# Nanobody mutations against ComFB

The target is competence protein ComFB from Paenibacillaceae.

Target sequence: MVRNLMEEIVKQCLDEMMGAQESLKGCDVKTQDDIMAIALNSLPPKYVSSLQGEMFIKAQAQQMKPEVYRELSLAAEKVLNYSRKSEFQQPSE

Starting nanobody, numbered sequentially rather than by an antibody scheme: QVQLVESGGGLVQAGGSLRLSCAASGFTGDPLSSYWYRQAPGKEREWVAAIFSFPDLIEYADSVKGRFTISRDNAKNTVYLQMNSLKPEDTAVYYCYVFYRRGYWGQGTQVTVSA

Predicted structure:
């Protein structure tokens, strides 16, 4: 069965971040889903269809985590900053 | 309530160094991330450096790699930008941006690098 292992890696990393980061404590499921969706759309997928493929990707998962944490942080900022446009003048980006 | 105050800007000759500081007040927890941006006259604001608290990941724009160093002192609630080997093209207003539950901008500090 073909599946994207990046979903599993992203979920694990988000759980770790929520346990460690005050800015992310208490995020509800909808907020978590929005953060994960943005991060996954910014990360290369890791499709696998075999146990050998799965073992290969999982063996490299630790090396992928810095990029995953970065994308999750950026995604969290987008989701949690939603009201920023209505409160301040913002720089063009 | 949250305030960010940049300092350490000024006039320096090419090849010189400056250290920028961004002192935060109005919160006591660790920010998720801290950034430096800069904006030169007539140009759009550009990202310079980032530090993410989890997992202590640091990133730089290519134009400043090897010359600039971002760091954070959580006890002082302050983020720093050490700028070495400064070039005239580094001339800009430098802004800090800190994310703690939401993002906050500082007012900026001018850096001018003369040839």
């Amino acid at each position: 069965m073909v599946r994207n292992l990046m979903e599993e890696i992203v979920k694990q990393c988000l759980d770790e971040m929520m346990g460690a980061q005050e800015s992310l404590k208490g995020c509800d499921v909808k907020t978590q889903d929005d953060i994960m969706a943005i991060a996954l759309n910014s990360l290369p997928p890791k499709y696998v269809s075999s146990l050998q493929g799965e073992m290969f990707i999982k063996a490299q998962a630790q090396q992928m985590k810095p990029e995953v944490y970065r994308e999750l942080s950026l995604a969290a900022e987008k989701v949690l900053n939603y009201s920023r446009k209505s409160e301040f003048q913002q720089p063009s980006e | 309530q949250v305030q960010l105050v940049e300092s350490g800007g000024g006039l320096v000759q090419a090849g010189g160094s400056l250290r920028l500081s961004c002192a935060a007040s109005g919160f006591t927890g660790d920010p998720l991330s801290s950034y430096w941006y800069r904006q030169a006259p007539g140009k759009e604001r550009e990202w310079v450096a980032a530090i993410f608290s989890f997992p202590d990941l640091i990133e730089y724009a290519d134009s400043v790699k090897g010359r600039f160093t971002i760091s954070r002192d959580n006890a002082k609630n302050t983020v720093y930008l050490q700028m070495n080997s400064l070039k005239p093209e580094d001339t800009a207003v430098y802004y800090c941006y800190v994310f703690y539950r939401r993002g906050y901008w500082g007012q900026g500090t001018q850096v001018t690098v003369s040839a």

All structures and outcomes here are computational predictions, untested by experiment.

## Phe52Leu + Phe99Trp

Phe52Leu + Phe99Trp is predicted to bind far more weakly than its parent, the starting design. In the parent, CDR2 Phe52 lies against target Arg70, Ser73 and Leu74, and CDR3 Phe99 against target Ser23, Glu77, Leu80 and Asn81. The mutant has no reliable pose, and either the smaller leucine or the bulkier tryptophan could be responsible.

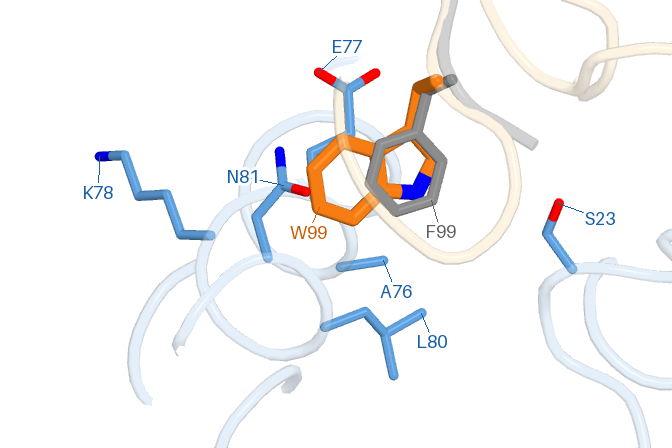
Phe99Trp overlaid on the parent's pose near target Ser23, Glu77, Leu80 and Asn81, with the old side chain gray, the new one orange and target residues blue. The close-ups each come from a single predicted structure, whose polar contacts are dashed; the description keeps to bonds found in a majority of the models.

## Leu32Asn

With Leu32Asn, the binder is expected to grip the target much less well. CDR1 Leu32 rests against target Gln21 and Ser73, whereas the mutant cannot be placed with confidence. Asparagine is similar in size but polar, suggesting that this spot needs a nonpolar side chain.

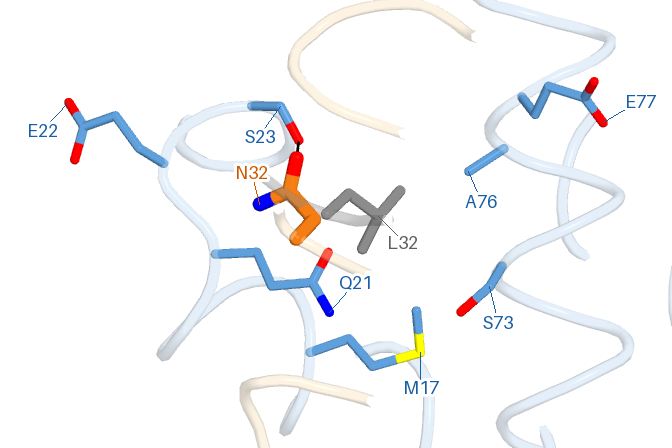
Leu32Asn near target Gln21 and Ser73.

## Phe99Tyr

The prediction places Phe99Tyr far below the parent. Adding just a hydroxyl leaves the binding mode unresolved. The site around target Glu77 and Leu80 may lack either room for that group or a hydrogen-bond partner for it.

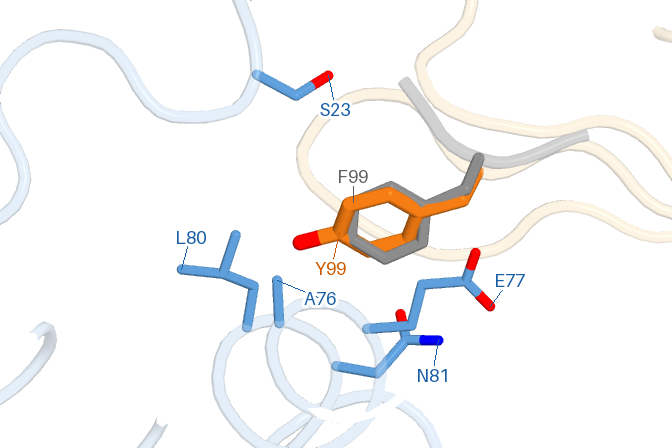
Phe99Tyr overlaid on the parent's pose near target Ser23, Glu77, Leu80 and Asn81.

## Tyr35Lys + Phe99Ile

Tyr35Lys + Phe99Ile is predicted to make the binder less potent. In CDR1, Lys35 replaces the tyrosine's hydrogen bond and packing at target Glu77 with a salt bridge. Ile99 keeps target Glu77 and Leu80 but misses Ser23 and Asn81, a plausible cost of losing the ring. Binder Leu32 also shifts from target Gln21 and Ser73 to Ala76 and Glu77. The starting design remains the parent.

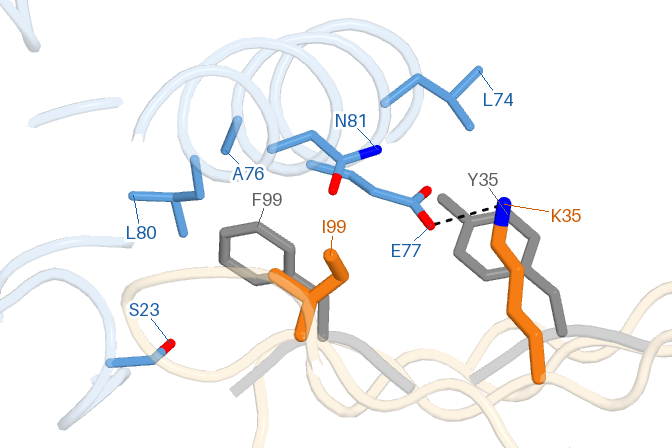
Tyr35Lys + Phe99Ile near target Ser23, Glu77, Leu80 and Asn81.

## Ser33Gly + Phe52Tyr

Ser33Gly + Phe52Tyr is much weaker than the parent in the prediction. Glycine removes the CDR1 hydroxyl that bonds to target Glu77, while tyrosine adds one to the ring beside target Leu74. No dependable pose emerges, so the two effects cannot be separated.

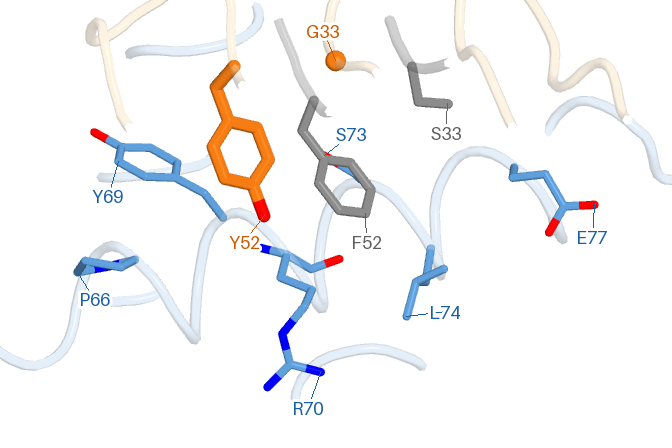
Ser33Gly + Phe52Tyr near target Arg70, Ser73, Leu74 and Glu77.

## Ser33Thr

With Ser33Thr, the modelled grip on the target improves. Threonine keeps the serine's hydrogen bond to target Glu77 and also presses against that residue, probably through its extra methyl group. This mutant becomes the parent.

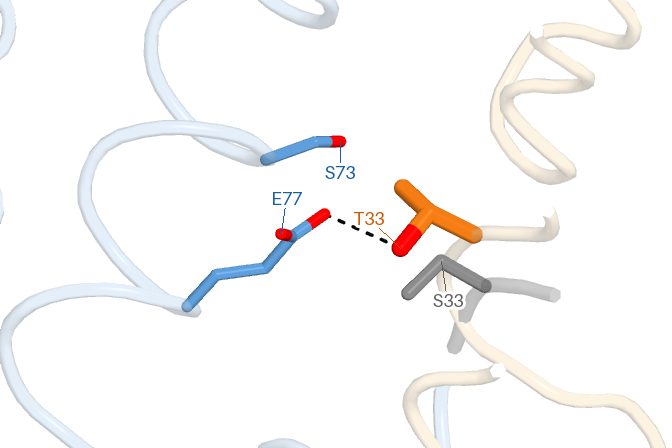
Ser33Thr beside target Ser73 and Glu77.

## Phe54Thr + Phe99Thr

Predicted binding puts Phe54Thr + Phe99Thr far beneath the parent. CDR2 Phe54 covers target Met17, Ala20, Gln21 and Tyr69. Replacing both it and binder Phe99 with short, polar side chains removes much nonpolar surface, which may explain why the mutant finds no convincing pose.

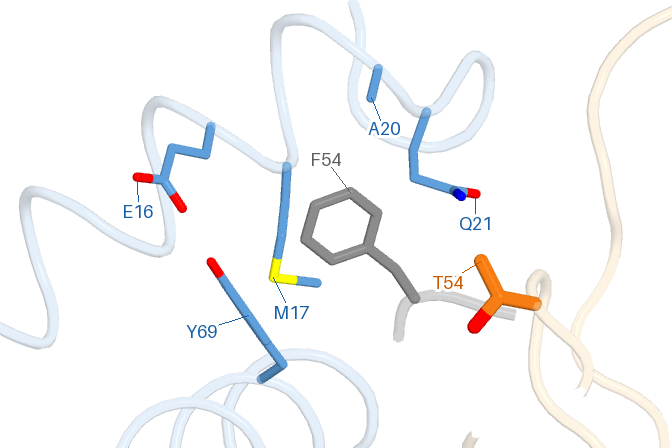
Phe54Thr overlaid on the parent's pose near target Met17, Ala20, Gln21 and Tyr69.

## Phe54Tyr + Phe99Asn

Phe54Tyr + Phe99Asn is expected to leave the binder far less potent. Both mutations bring polar groups to sites held by phenylalanine, and the mutant's placement is uncertain. Since binder position 99 is already sensitive on its own, this says little about Tyr54.

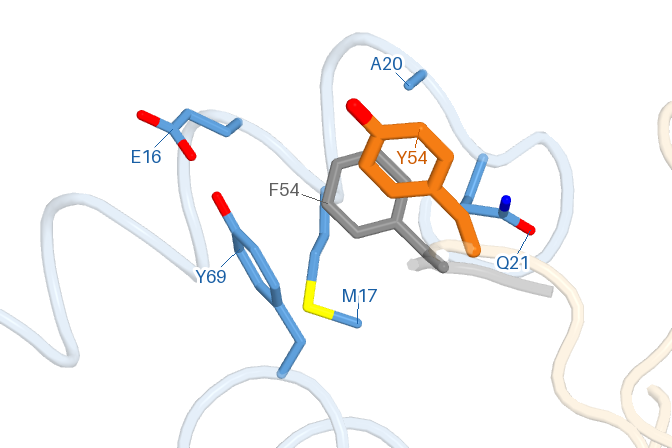
Phe54Tyr overlaid on the parent's pose near target Met17, Ala20, Gln21 and Tyr69.

## Phe54Met

Phe54Met is predicted to bind more strongly than the parent. Methionine retains target Met17, Gln21 and Tyr69 and exchanges Ala20 for Glu16. A flexible nonpolar chain may follow this helical surface better than a rigid ring. Met54 is carried forward with Thr33.

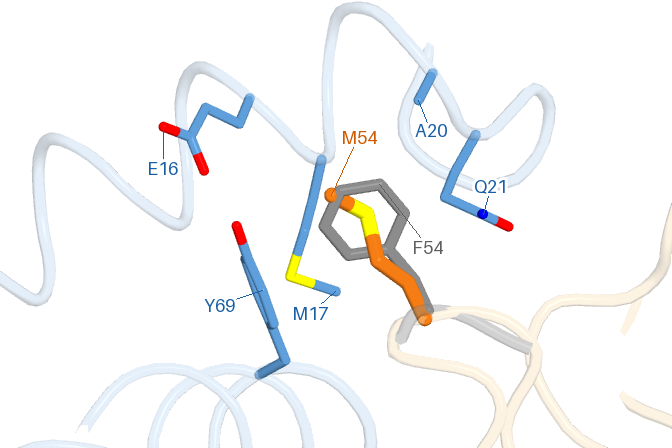
Phe54Met among target Glu16, Met17, Ala20, Gln21 and Tyr69.

## Tyr35Lys + Pro55Gly

With Tyr35Lys + Pro55Gly, the binder is modelled to hold the target better. Lys35 again forms a salt bridge to target Glu77 in place of the tyrosine's hydrogen bond. In CDR2, Pro55 sits against target Pro66 and Tyr69, while glycine only grazes Tyr69. Charge pairing or a freer loop could supply the gain, and the result points to Ile99 as the likelier liability in Tyr35Lys + Phe99Ile. Both mutations join the parent.

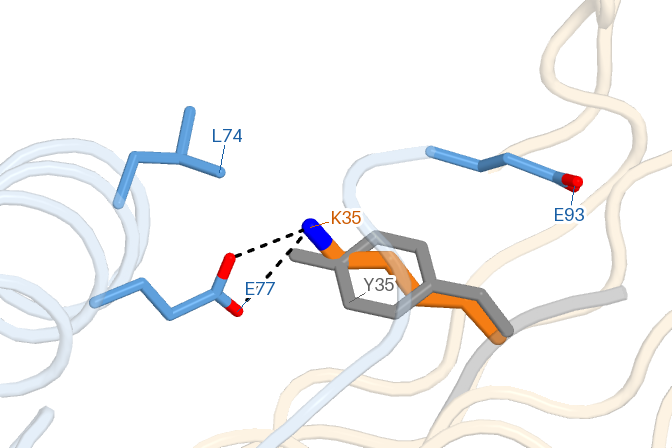
Tyr35Lys near target Leu74 and Glu77.

## Leu32Val

The prediction ranks Leu32Val well below the parent, by a large margin. Valine keeps target Ser73 but trades Gln21 for Leu24. Binder Met54 also loses target Gln21, and binder Phe99 loses target Ser23. Together with Leu32Asn, this suggests that the position needs leucine's reach and shape as well as its nonpolar character.

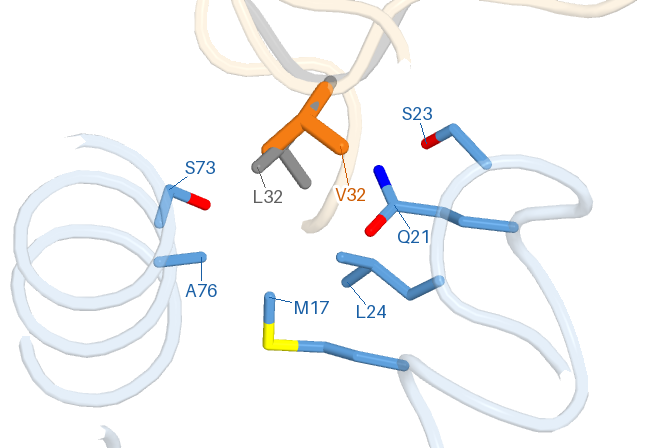
Leu32Val near target Gln21, Leu24 and Ser73.

## Arg102Tyr + Tyr104Trp

Arg102Tyr + Tyr104Trp is expected to make the binder more potent. In CDR3, Arg102 touches only target Phe88, whereas Tyr102 spreads over Asn81, Arg84, Lys85, Phe88 and Gln89 and hydrogen-bonds to Gln89. Trp104 reaches target Phe88, where Tyr104 has no lasting contact. Neutral rings plausibly suit this basic and aromatic patch better than arginine does.

Binder Tyr97 also gains a hydrogen bond to target Glu77, while binder Arg101 picks up target Phe88 and loses its salt bridge to Glu22. Both mutations are kept, though their shares of the gain are unknown.

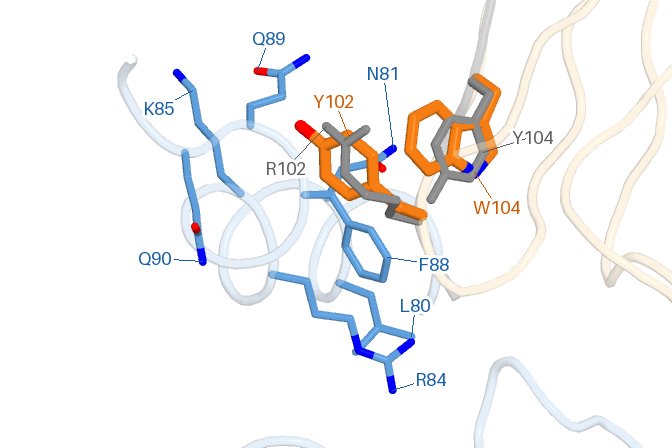
Arg102Tyr + Tyr104Trp near target Asn81, Arg84, Lys85, Phe88 and Gln89.

## Phe52Met + Ser53Arg

Phe52Met + Ser53Arg is weaker than the parent in predicted binding. Met52 holds target Arg70 and Leu74 but drops Ser73, and CDR2 Arg53, like the serine, merely brushes target Gln21. Binder Tyr97 loses its hydrogen bond to target Glu77. The missing ring is a likely cause, although the arginine may contribute.

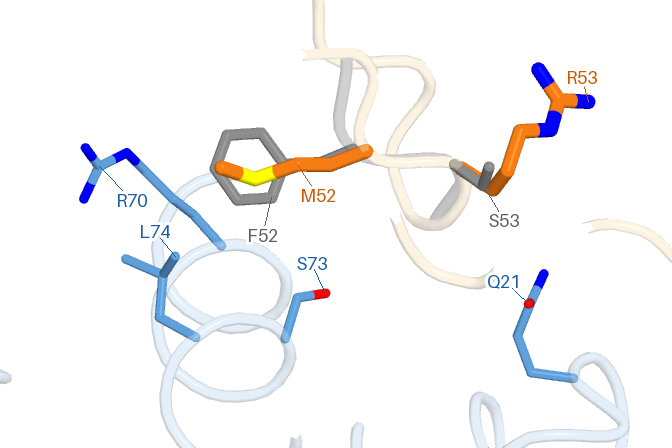
Phe52Met + Ser53Arg near target Gln21, Arg70, Ser73 and Leu74.

## Leu32Ser + Arg101Pro

With Leu32Ser + Arg101Pro, the computed grip is much worse. Ser32 keeps target Gln21 but not Ser73. CDR3 Arg101 lies against target Glu22 and Phe88, makes backbone hydrogen bonds with Ser23 and Arg84, and pairs with Glu87, despite the nearby positive charge of Arg84. Proline, lacking both a charge and a backbone NH, only rests against Ser23. Binder Thr33 also lets go of target Glu77. Either mutation could account for the decline.

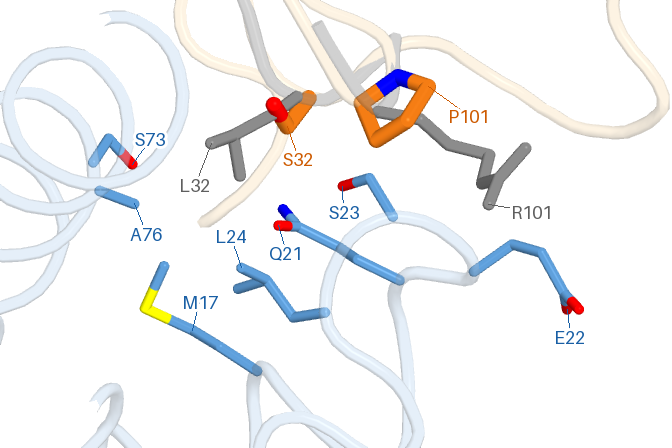
Leu32Ser + Arg101Pro near target Gln21, Glu22, Ser23 and Ser73.

## Phe52Val + Tyr102Arg

Modelling places Phe52Val + Tyr102Arg far below the parent. Val52 only skims target Tyr69, Arg70 and Ser73. Arg102 gives up the tyrosine's broad footprint for a faint contact with target Asn81, and binder Tyr97 loses target Glu77. Both lost rings probably matter.

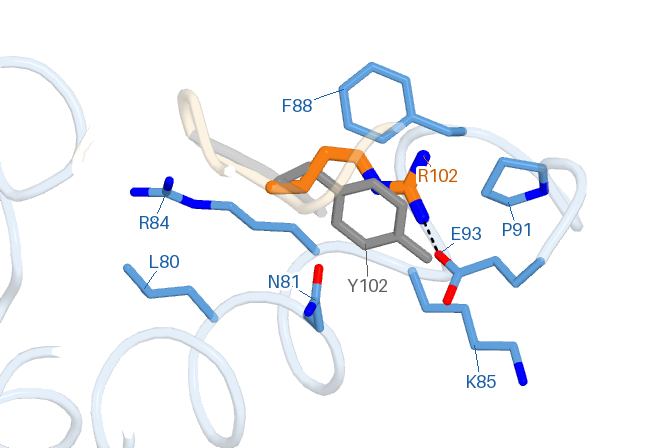
Tyr102Arg near target Asn81, Arg84, Lys85 and Phe88.

## Tyr102Phe

Tyr102Phe is predicted to leave the binder about as potent as the parent. Phenylalanine covers the same target residues without the hydrogen bond to Gln89, suggesting that the ring matters more than the hydroxyl. The parent keeps Tyr102.

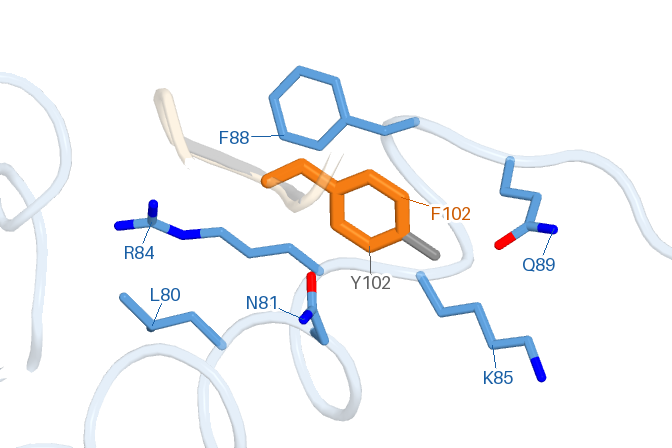
Tyr102Phe against target Asn81, Arg84, Lys85, Phe88 and Gln89.

## The final design

The best design is Ser33Thr + Tyr35Lys + Phe54Met + Pro55Gly + Arg102Tyr + Tyr104Trp. It has a confidently modelled interface and is predicted to bind far better than the start.

Final sequence: QVQLVESGGGLVQAGGSLRLSCAASGFTGDPLTSKWYRQAPGKEREWVAAIFSMGDLIEYADSVKGRFTISRDNAKNTVYLQMNSLKPEDTAVYYCYVFYRYGWWGQGTQVTVSA

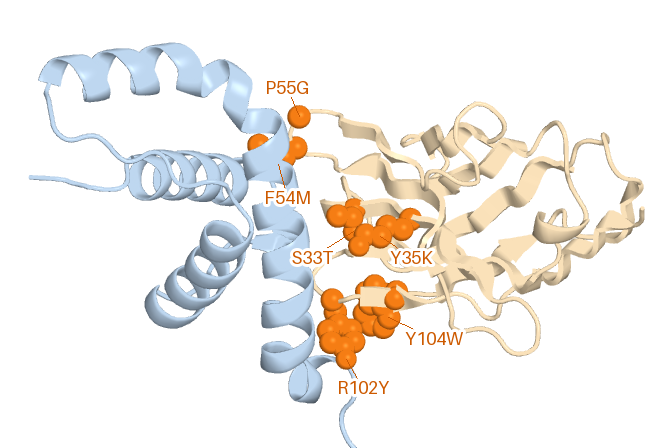
The final complex, with the target pale blue, the binder pale orange and side chains that differ from the start as orange spheres.

## What ComFB wants from a binder

The predictions favor surrounding target Glu77 with polar partners: binder Thr33 and Tyr97 for hydrogen bonds, and Lys35 for a salt bridge. Nonpolar side chains flank these. Binder Leu32 suits target Gln21 and Ser73, Phe99 suits the site around target Leu80, and Met54 outperforms phenylalanine at target Met17 and Tyr69. Binder Phe52, against target Arg70, Ser73 and Leu74, appears worth keeping, though it is never mutated alone. Binder Leu57 and Glu59 also engage target Arg70 but are untested.

Toward target Phe88, the predictions favor tyrosine or phenylalanine at binder position 102, in the company of Trp104, with Arg101 pairing with target Glu87.

They argue most directly against shortening binder Leu32, making it polar, or adding a hydroxyl to Phe99. Other replacements of Phe99 or Phe52, proline at 101 and a return to arginine at 102 also look unfavorable, on evidence from double mutants only.